The starting design was a 93-residue minibinder that laid its second helix against helices and loops of its target, a HAD family hydrolase from Propionibacteriaceae. Every structure and binding outcome described here was computed rather than measured.

Target sequence: MTEPRWGTVLFDFDGTLANTIPLILASYRWTIEQHDLPSMTDEQIRATIGRTLPDMMAELGGPERVTELMEAYSAWQRDNVATYLESYPGLDGLLTELASAGVRVGIATSRRRESAENLAGVLGINVPVLATLEDTTEHKPLPAPLLLAAERLGSEASDCTYVGDAVVDLQAARAAGMAGIGVTWGAGDPDALRAEPSVAVVDTVEELRAALFG

Starting design: MNFSEEERKLIRYVIKALKDLMAVDEEDESLFARKMTLVYLIREFLKRFKDDEAAEEAKRLAEEVKEALSEGAELDEIKRKARKLYDVLSRFV

Computed backbone of the complex, before any changes:
Amino acid sequence: MTEPRWGTVLFDFDGTLANTIPLILASYRWTIEQHDLPSMTDEQIRATIGRTLPDMMAELGGPERVTELMEAYSAWQRDNVATYLESYPGLDGLLTELASAGVRVGIATSRRRESAENLAGVLGINVPVLATLEDTTEHKPLPAPLLLAAERLGSEASDCTYVGDAVVDLQAARAAGMAGIGVTWGAGDPDALRAEPSVAVVDTVEELRAALFG
Amino acid sequence: MNFSEEERKLIRYVIKALKDLMAVDEEDESLFARKMTLVYLIREFLKRFKDDEAAEEAKRLAEEVKEALSEGAELDEIKRKARKLYDVLSRFV
């Protein structure tokens, strides 16, 4: 008999529920080229996924260019969703199983709300977006976004798990008093994920299901 | 006031971001990016001046602006708080 291990499962969005990695890579490459910014390899760009866009634009172009670069990046990304956005097979089935088991589910992401909701809509992901870039002033690996998401579901942190693809996700889960599960199919380095304290680091959606129901 | 060159530069960035936010209305397409830039710069300011007693009033006002932004306060309220912080910081430079 399989019973859910937690009453609430919170998910990261980028690299976890949605394969936004090709879209993010293309957005960075275009922004870097268009605005004469320091070059980044795909590996370097992947390492940024999970951090906020304002932080990354400040690092690339300096604090004085954050507004300009955020606008350029976001506008280009909006126009290129159809070309680059991908799904992760099997997650729709898992989300349905969680809902059928009475598990509360939500998204806590460093992405802007409007963008997260749009991309989730394009992919048919019917999970509430509970915490986003604009909802807190402190971000992963600090716990505020996760605590806010749990609050909005009426859940205690001790009955939550957070599922993410980056070390900052596991760090945020621990800081929030939540169980953390790492997934290796996203942007984060699998070895770094496995080195971080967590309940599990899984390679497939079926393994994620087993961790959540086992 | 004896702020380092880097500290003065950060203060000027915050001043500019405050001014830029106060210059637009609800319908400006850049409003979201201006808000997030200001949040970023206020975080950097609070971090850099964490133990600076001379900046105590500015830090308190910066916290008020940061909280208003995260709580989704009306733009007019954010601007009023931004004006107060702007006035204090302008005295530093």

Along that helix, binder F32 rested against target R112, L133 and E134, A33 against target T67 and E71, and M36 against target M70 and L133. Binder T37 touched target V66 and hydrogen-bonded to the backbone and side chain of target T67. Further along, binder V39 met target T137, Y40 covered target D55 and A58, and R43 formed a salt bridge with that same aspartate. From the first helix, binder Y13 lay against target P63 and E64 and hydrogen-bonded to the latter, while K66 in the third helix reached target T137. Each mutant was compared with the baseline, the best design up to that point.

## Positions 30 and 33

With S to N at position 30 and A to V at position 33, predicted affinity fell sharply. Binder S30 had only grazed target E71, whereas A33 had sat directly against target T67 and E71. The mutant could not be placed reliably on the target. A branched valine may have crowded the target helix, but the edits were not separated.

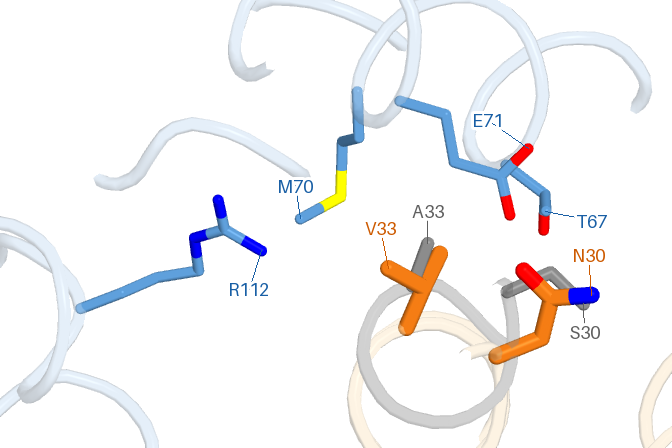
The binder's A to V edit at position 33 and S to N edit at position 30 near target T67, M70, E71 and R112, with old side chains in gray, new ones in orange and target residues in blue. Only one of the repeated predictions is pictured each time, with dashes for its possible hydrogen bonds; some don't hold up in repeat predictions, and the text doesn't count them.

## Positions 34 and 40

When introduced together, R to E at position 34 and Y to M at position 40 severely impaired modelled binding. Binder R34 had been marginal, brushing target T67, while Y40 had covered target D55 and A58. No dependable complex emerged. A flexible methionine may have been a poor substitute for the flat ring, although the charge reversal could also have contributed.

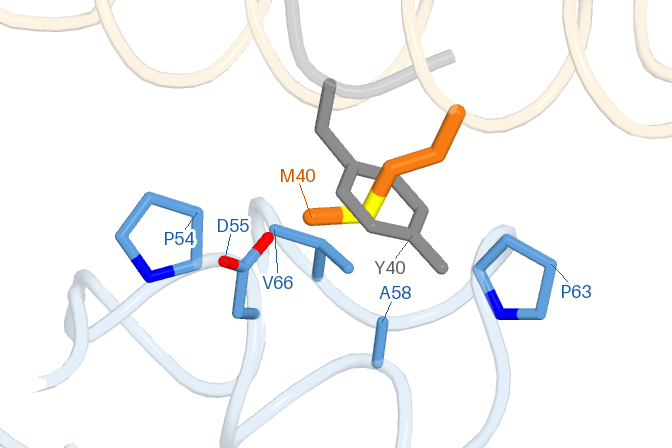
The Y to M edit at binder position 40, with target P54, D55, A58, P63 and V66.

## Positions 32 and 66

The next mutant carried F to Q at position 32 and K to S at position 66. It was predicted to hurt binding badly. Binder F32 had lain against target R112, L133 and E134, and K66 against target T137, but the mutant's binding mode was uncertain. A phenyl ring suits leucine and the aliphatic stems of charged residues, a surface that polar glutamine would plausibly cover less well. The serine's share was unknown.

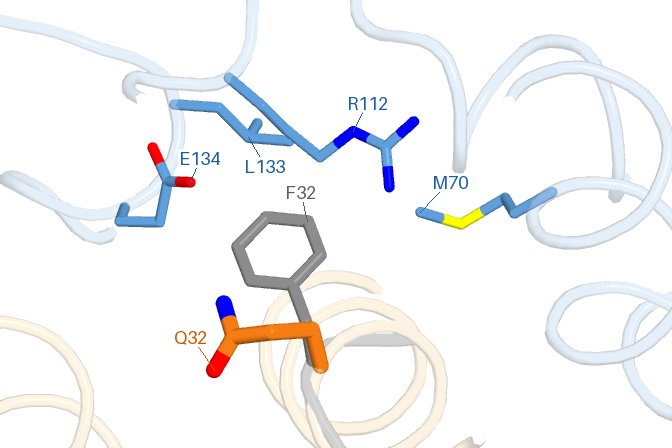
The F to Q edit at binder position 32, with target M70, R112, L133 and E134.

## Positions 33 and 70

Relative to the baseline, A to F at position 33 with S to Y at position 70 was predicted to be detrimental. Unlike alanine, binder F33 reached target M70 and S74, keeping E71 but leaving T67. Binder Y70 settled against target D135, T136 and T137, a loop that serine had only skimmed. Reaching more of the target thus did not ensure a better design.

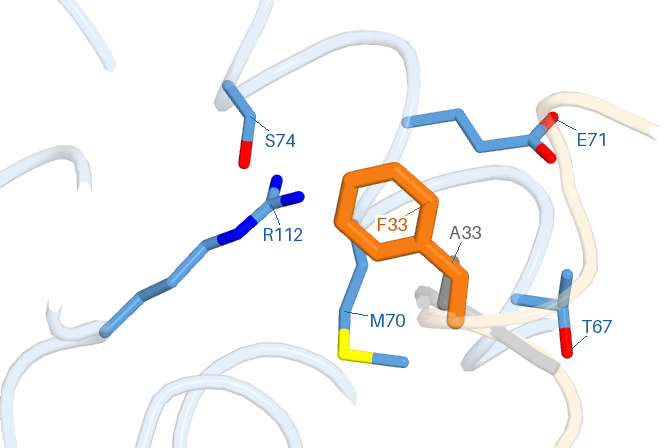
The A to F edit at binder position 33, with target T67, M70, E71, S74 and R112.

## Position 33

With A to M at position 33 as the sole edit, expected affinity dropped steeply. Alanine's contact with target T67 and E71 gave way to an unresolved interface. This isolated result suggested that the helices approached too closely for a long side chain. Size was probably not the whole explanation, since the phenylalanine-bearing mutant had suffered less.

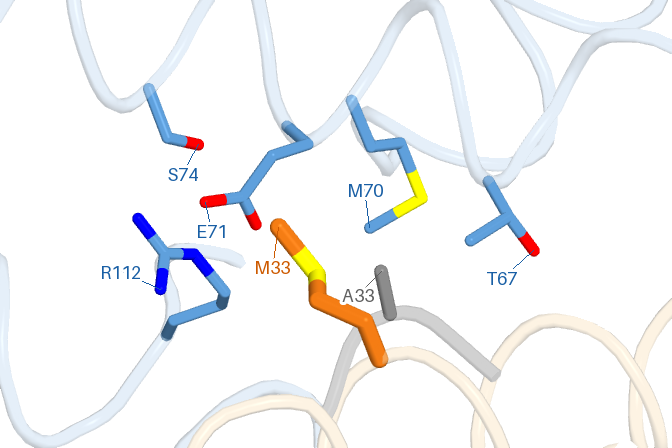
The A to M edit at binder position 33, with target T67, M70, E71, S74 and R112.

## Positions 43 and 66

Introducing R to F at position 43 and K to R at position 66 greatly weakened predicted binding. Binder R43 had paired with target D55 and K66 had touched target T137; the mutant found no convincing placement. Phenylalanine cannot form a salt bridge, which made it a likelier cause than the charge-preserving edit, though neither was tested alone.

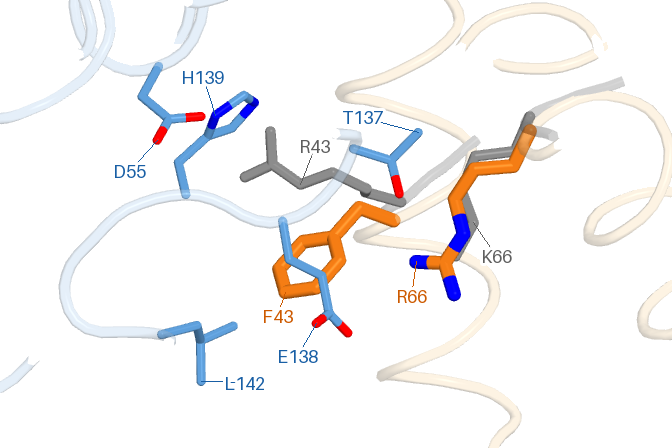
The binder's R to F edit at position 43 and K to R edit at position 66, with target D55, T137, E138, H139 and L142.

## Positions 13 and 36

Another mutant combined Y to E at position 13 with M to P at position 36. It did heavy damage to computed binding. Binder Y13 had engaged target P63 and E64, and M36 target M70 and L133, but no credible arrangement remained. Glutamate may have been repelled by target E64, while proline, lacking a backbone amide hydrogen, may have distorted the main binding helix.

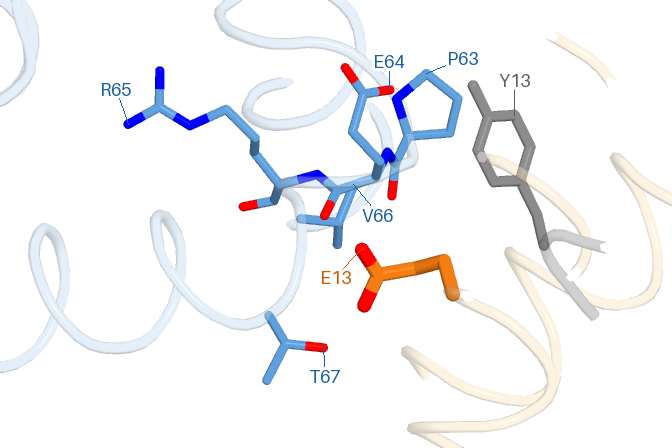
The Y to E edit at binder position 13, with target P63, E64, R65, V66 and T67.

## Positions 13 and 33

The pairing of Y to F at position 13 with A to Q at position 33 was predicted to be highly unfavorable. The mutant's contacts could not be assigned with confidence. Phenylalanine lacked the hydroxyl available for bonding to target E64, and glutamine put a long side chain where alanine had fitted against target T67 and E71. Crowding there would be consistent with the methionine result.

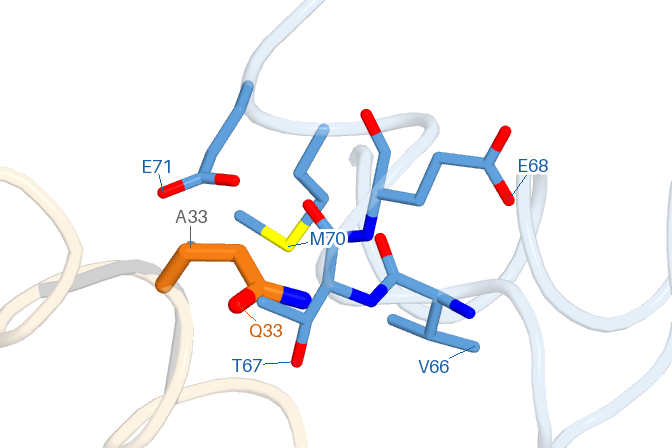
The A to Q edit at binder position 33, with the mutant overlaid on the earlier design's pose beside target V66, T67, E68, M70 and E71.

## Positions 13 and 40

After Y to F at position 13 and Y to F at position 40, predicted affinity was far lower. The binder's tyrosines had met target P63 and E64, and target D55 and A58, respectively. Although only their hydroxyls were removed, no reliable complex was obtained. Polar ring tips may suit these partly acidic patches, but the contacts did not explain so large a loss.

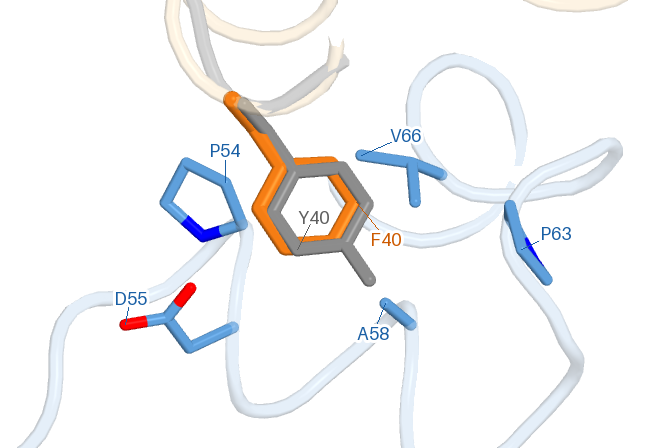
The Y to F edit at binder position 40, with target P54, D55, A58, P63 and V66.

## Positions 10 and 18

When introduced into the first helix, L to A at position 10 and L to A at position 18 improved predicted binding. Neither position touched the target consistently before or after. Elsewhere, binder Y40 gained contact with target P54, and Y13 lost its hydrogen bond to target E64. The smaller side chains may have let the binder's helices settle differently, so the benefit was presumably indirect. Both edits entered the baseline.

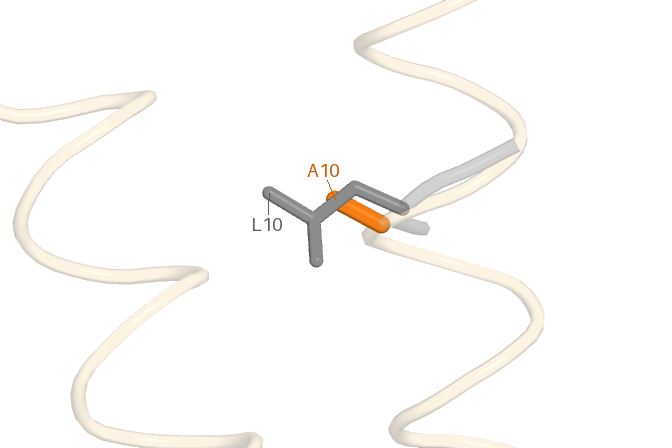
The L to A edit at binder position 10, with no target residue near enough to be drawn.

## Positions 36 and 66

The following mutant carried M to I at position 36 and K to E at position 66. It hurt modelled binding severely. In the new baseline, binder M36 had spanned target M70, L133 and E134, and K66 still met target T137; the mutant had no trustworthy pose. Branched isoleucine may have lacked methionine's reach, and glutamate brought negative charge toward an already acidic stretch of the target.

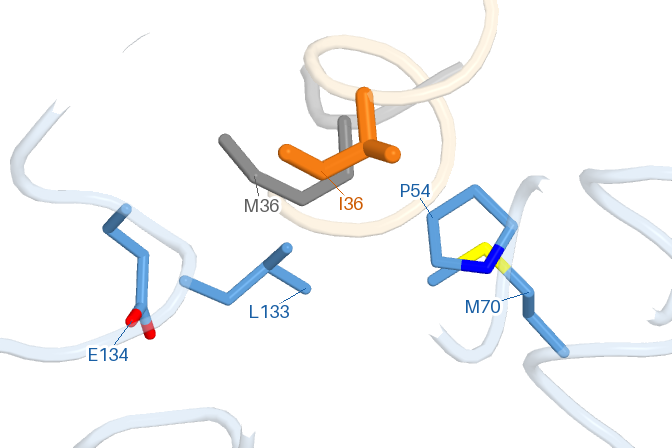
The M to I edit at binder position 36, with target P54, M70, L133 and E134.

## Position 66

Relative to the baseline, K to A at position 66 was predicted to be beneficial, and it was kept. Lysine had leaned on target T137, which alanine scarcely reached, so that contact appeared dispensable. Alanine may have helped by favoring the helix or by removing a flexible charged chain from the interface rim. Serine, arginine and glutamate had been tried here only alongside edits to the second helix, leaving their own effects unknown.

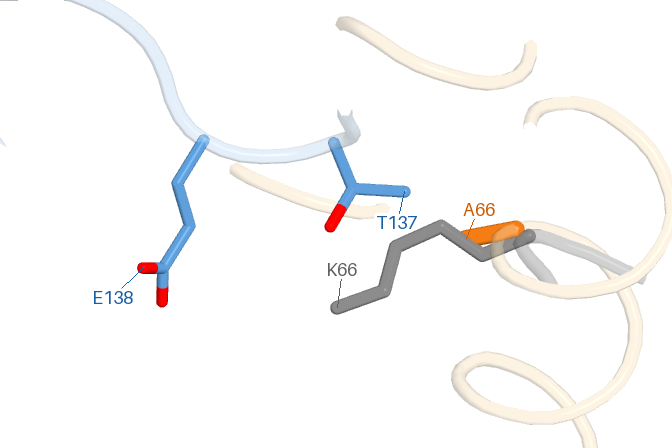
The K to A edit at binder position 66, with target T137 and E138.

## Positions 63 and 70

With E to R at position 63 and S to T at position 70, computed affinity rose. Binder position 63 made no lasting target contact in either form. Binder S70 had by now rested on target T136, whereas T70 extended across target D135, T136 and T137, and binder V39 regained its starting contact with T137. Threonine's extra methyl may have improved the fit, though a longer-range effect of arginine could not be excluded. Both edits were carried forward.

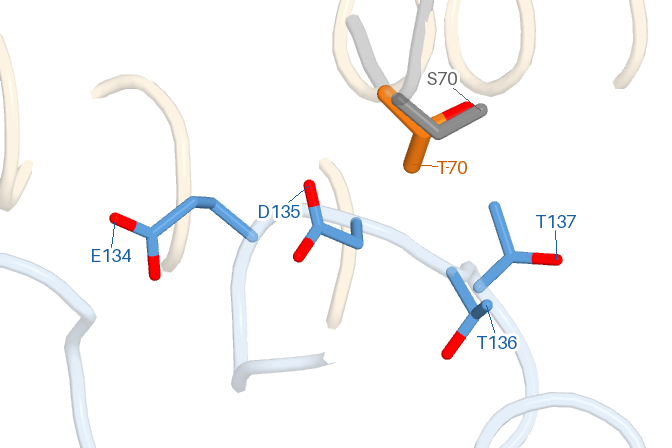
The S to T edit at binder position 70, with target E134, D135, T136 and T137.

## Positions 34 and 36

Introducing R to F at position 34 and M to H at position 36 strongly impaired predicted binding. Binder F34 pressed on target T67, which arginine had only brushed, and H36 retained methionine's partners. However, binder F32 shifted from target L133 and E134 to target M70 and S74, and V39 lost target T137. A rigid, polar histidine may have suited the patch around target M70 and L133 poorly, or the new phenylalanine may have tilted the helix.

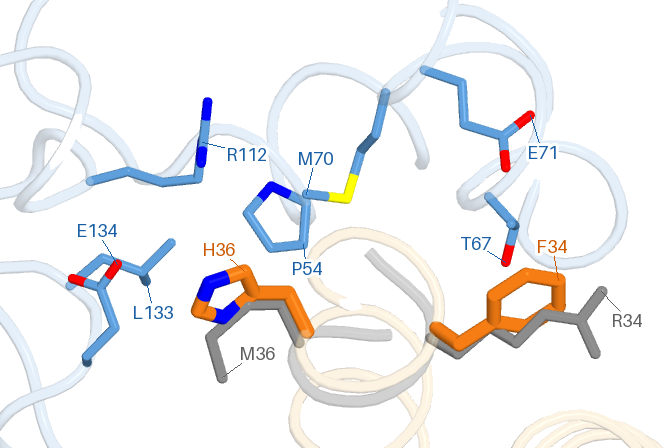
The binder's M to H edit at position 36 and R to F edit at position 34, with target P54, T67, M70, E71, R112, L133 and E134.

## Positions 37 and 70

A further mutant joined T to Y at position 37 with T to K at position 70. It was expected to bind far more weakly. Binder T37 had hydrogen-bonded to target T67, and T70 had fitted along target D135 to T137, but the mutant could not be positioned with any certainty. Tyrosine carries its hydroxyl much farther out and probably could not reproduce those bonds; lysine may have added to the loss.

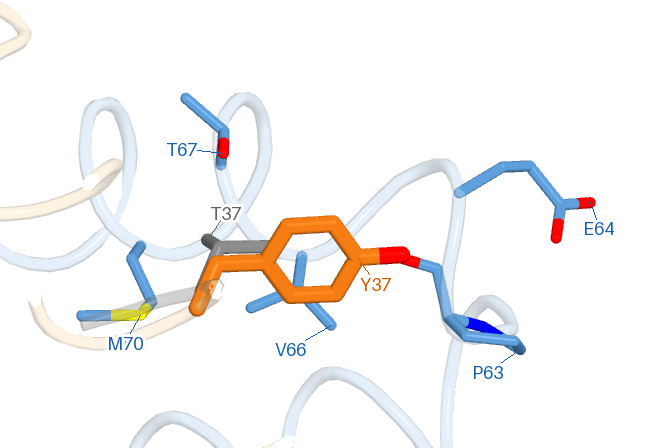
The T to Y edit at binder position 37, with target P63, E64, V66, T67 and M70.

## Position 13

On its own, Y to I at position 13 was predicted to be detrimental to binding. The baseline tyrosine had rested on target P63, whereas isoleucine touched both P63 and E64, and binder Y40 gained target V66. These added contacts did not account for the decline. An aromatic face may simply have matched the proline ring better than a branched chain did.

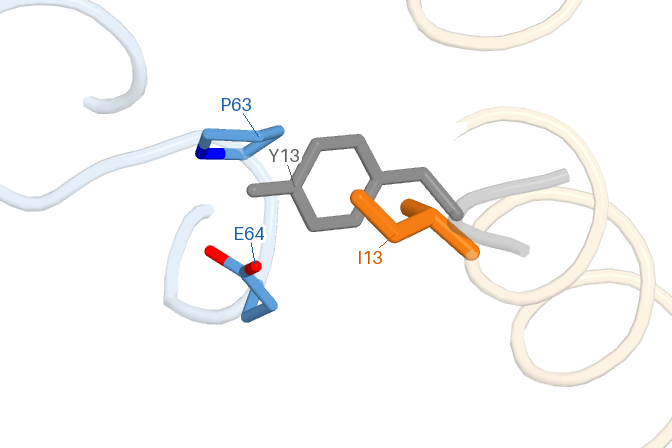
The Y to I edit at binder position 13, with target P63 and E64.

## Positions 13 and 33 revisited

With Y to W at position 13 and A to V at position 33, predicted affinity decreased greatly. Binder W13 added target E64 to its contacts, V33 added target M70, and Y40 reached target V66. Meanwhile, binder M36 lost target M70, T37 lost its bond to the backbone of target T67, and V39 left target T137. The added bulk may have displaced the second helix, in keeping with other enlargements at position 33, although tryptophan's role was not isolated.

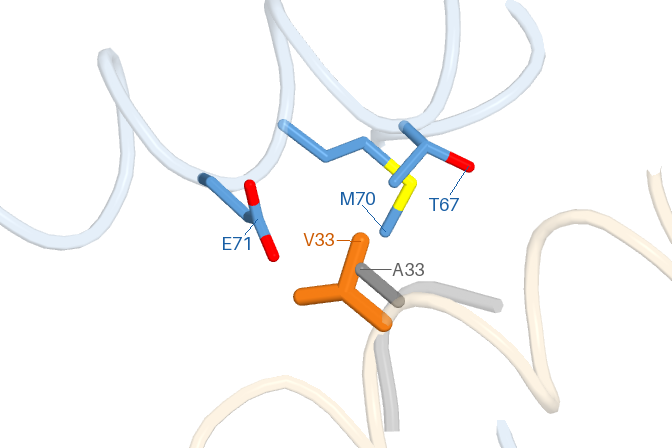
The A to V edit at binder position 33, with target T67, M70 and E71.

## The resulting design and the target's preferences

The best design carried L to A at positions 10 and 18, E to R at position 63, K to A at position 66 and S to T at position 70. It was predicted to bind far better than the starting design, with a confidently modelled interface.

Final design: MNFSEEERKAIRYVIKAAKDLMAVDEEDESLFARKMTLVYLIREFLKRFKDDEAAEEAKRLAREVAEALTEGAELDEIKRKARKLYDVLSRFV

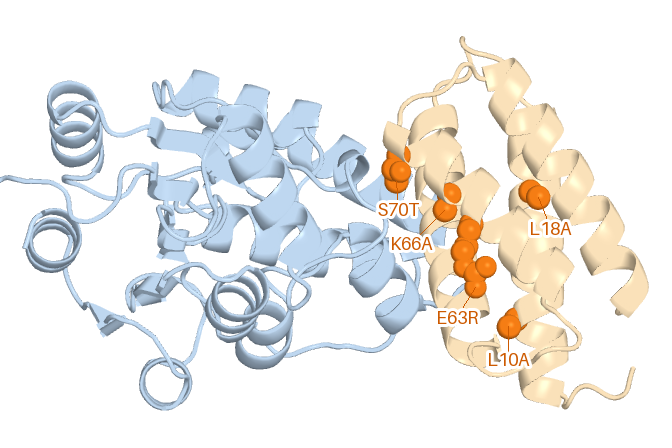
The whole final complex, with the target in pale blue, the binder in pale orange and side chains that differ from the start as orange spheres.

The predictions favored preserving the binder's second helix, since every mutant that altered it fared worse, although paired edits left most individual roles inferred. The preferred face offered aromatic F32 and flexible, nonpolar M36 to the region around target L133, and small A33 and hydrogen-bonding T37 to target T67. It also placed V39 against target T137, the ring of Y40 over target P54, D55 and A58, and positive R43 beside D55. Binder E44 lay close to that same aspartate, a possible repulsion that went untested.

Around this core, the predictions favored tyrosine at binder position 13 against target P63, alanine at 66, and compact threonine at 70 along the target loop, together with the edits at 10, 18 and 63 away from the interface. They disfavored enlarging position 33, as well as mutants that put proline, isoleucine or histidine at 36 or gave up the polar interactions of T37 and R43.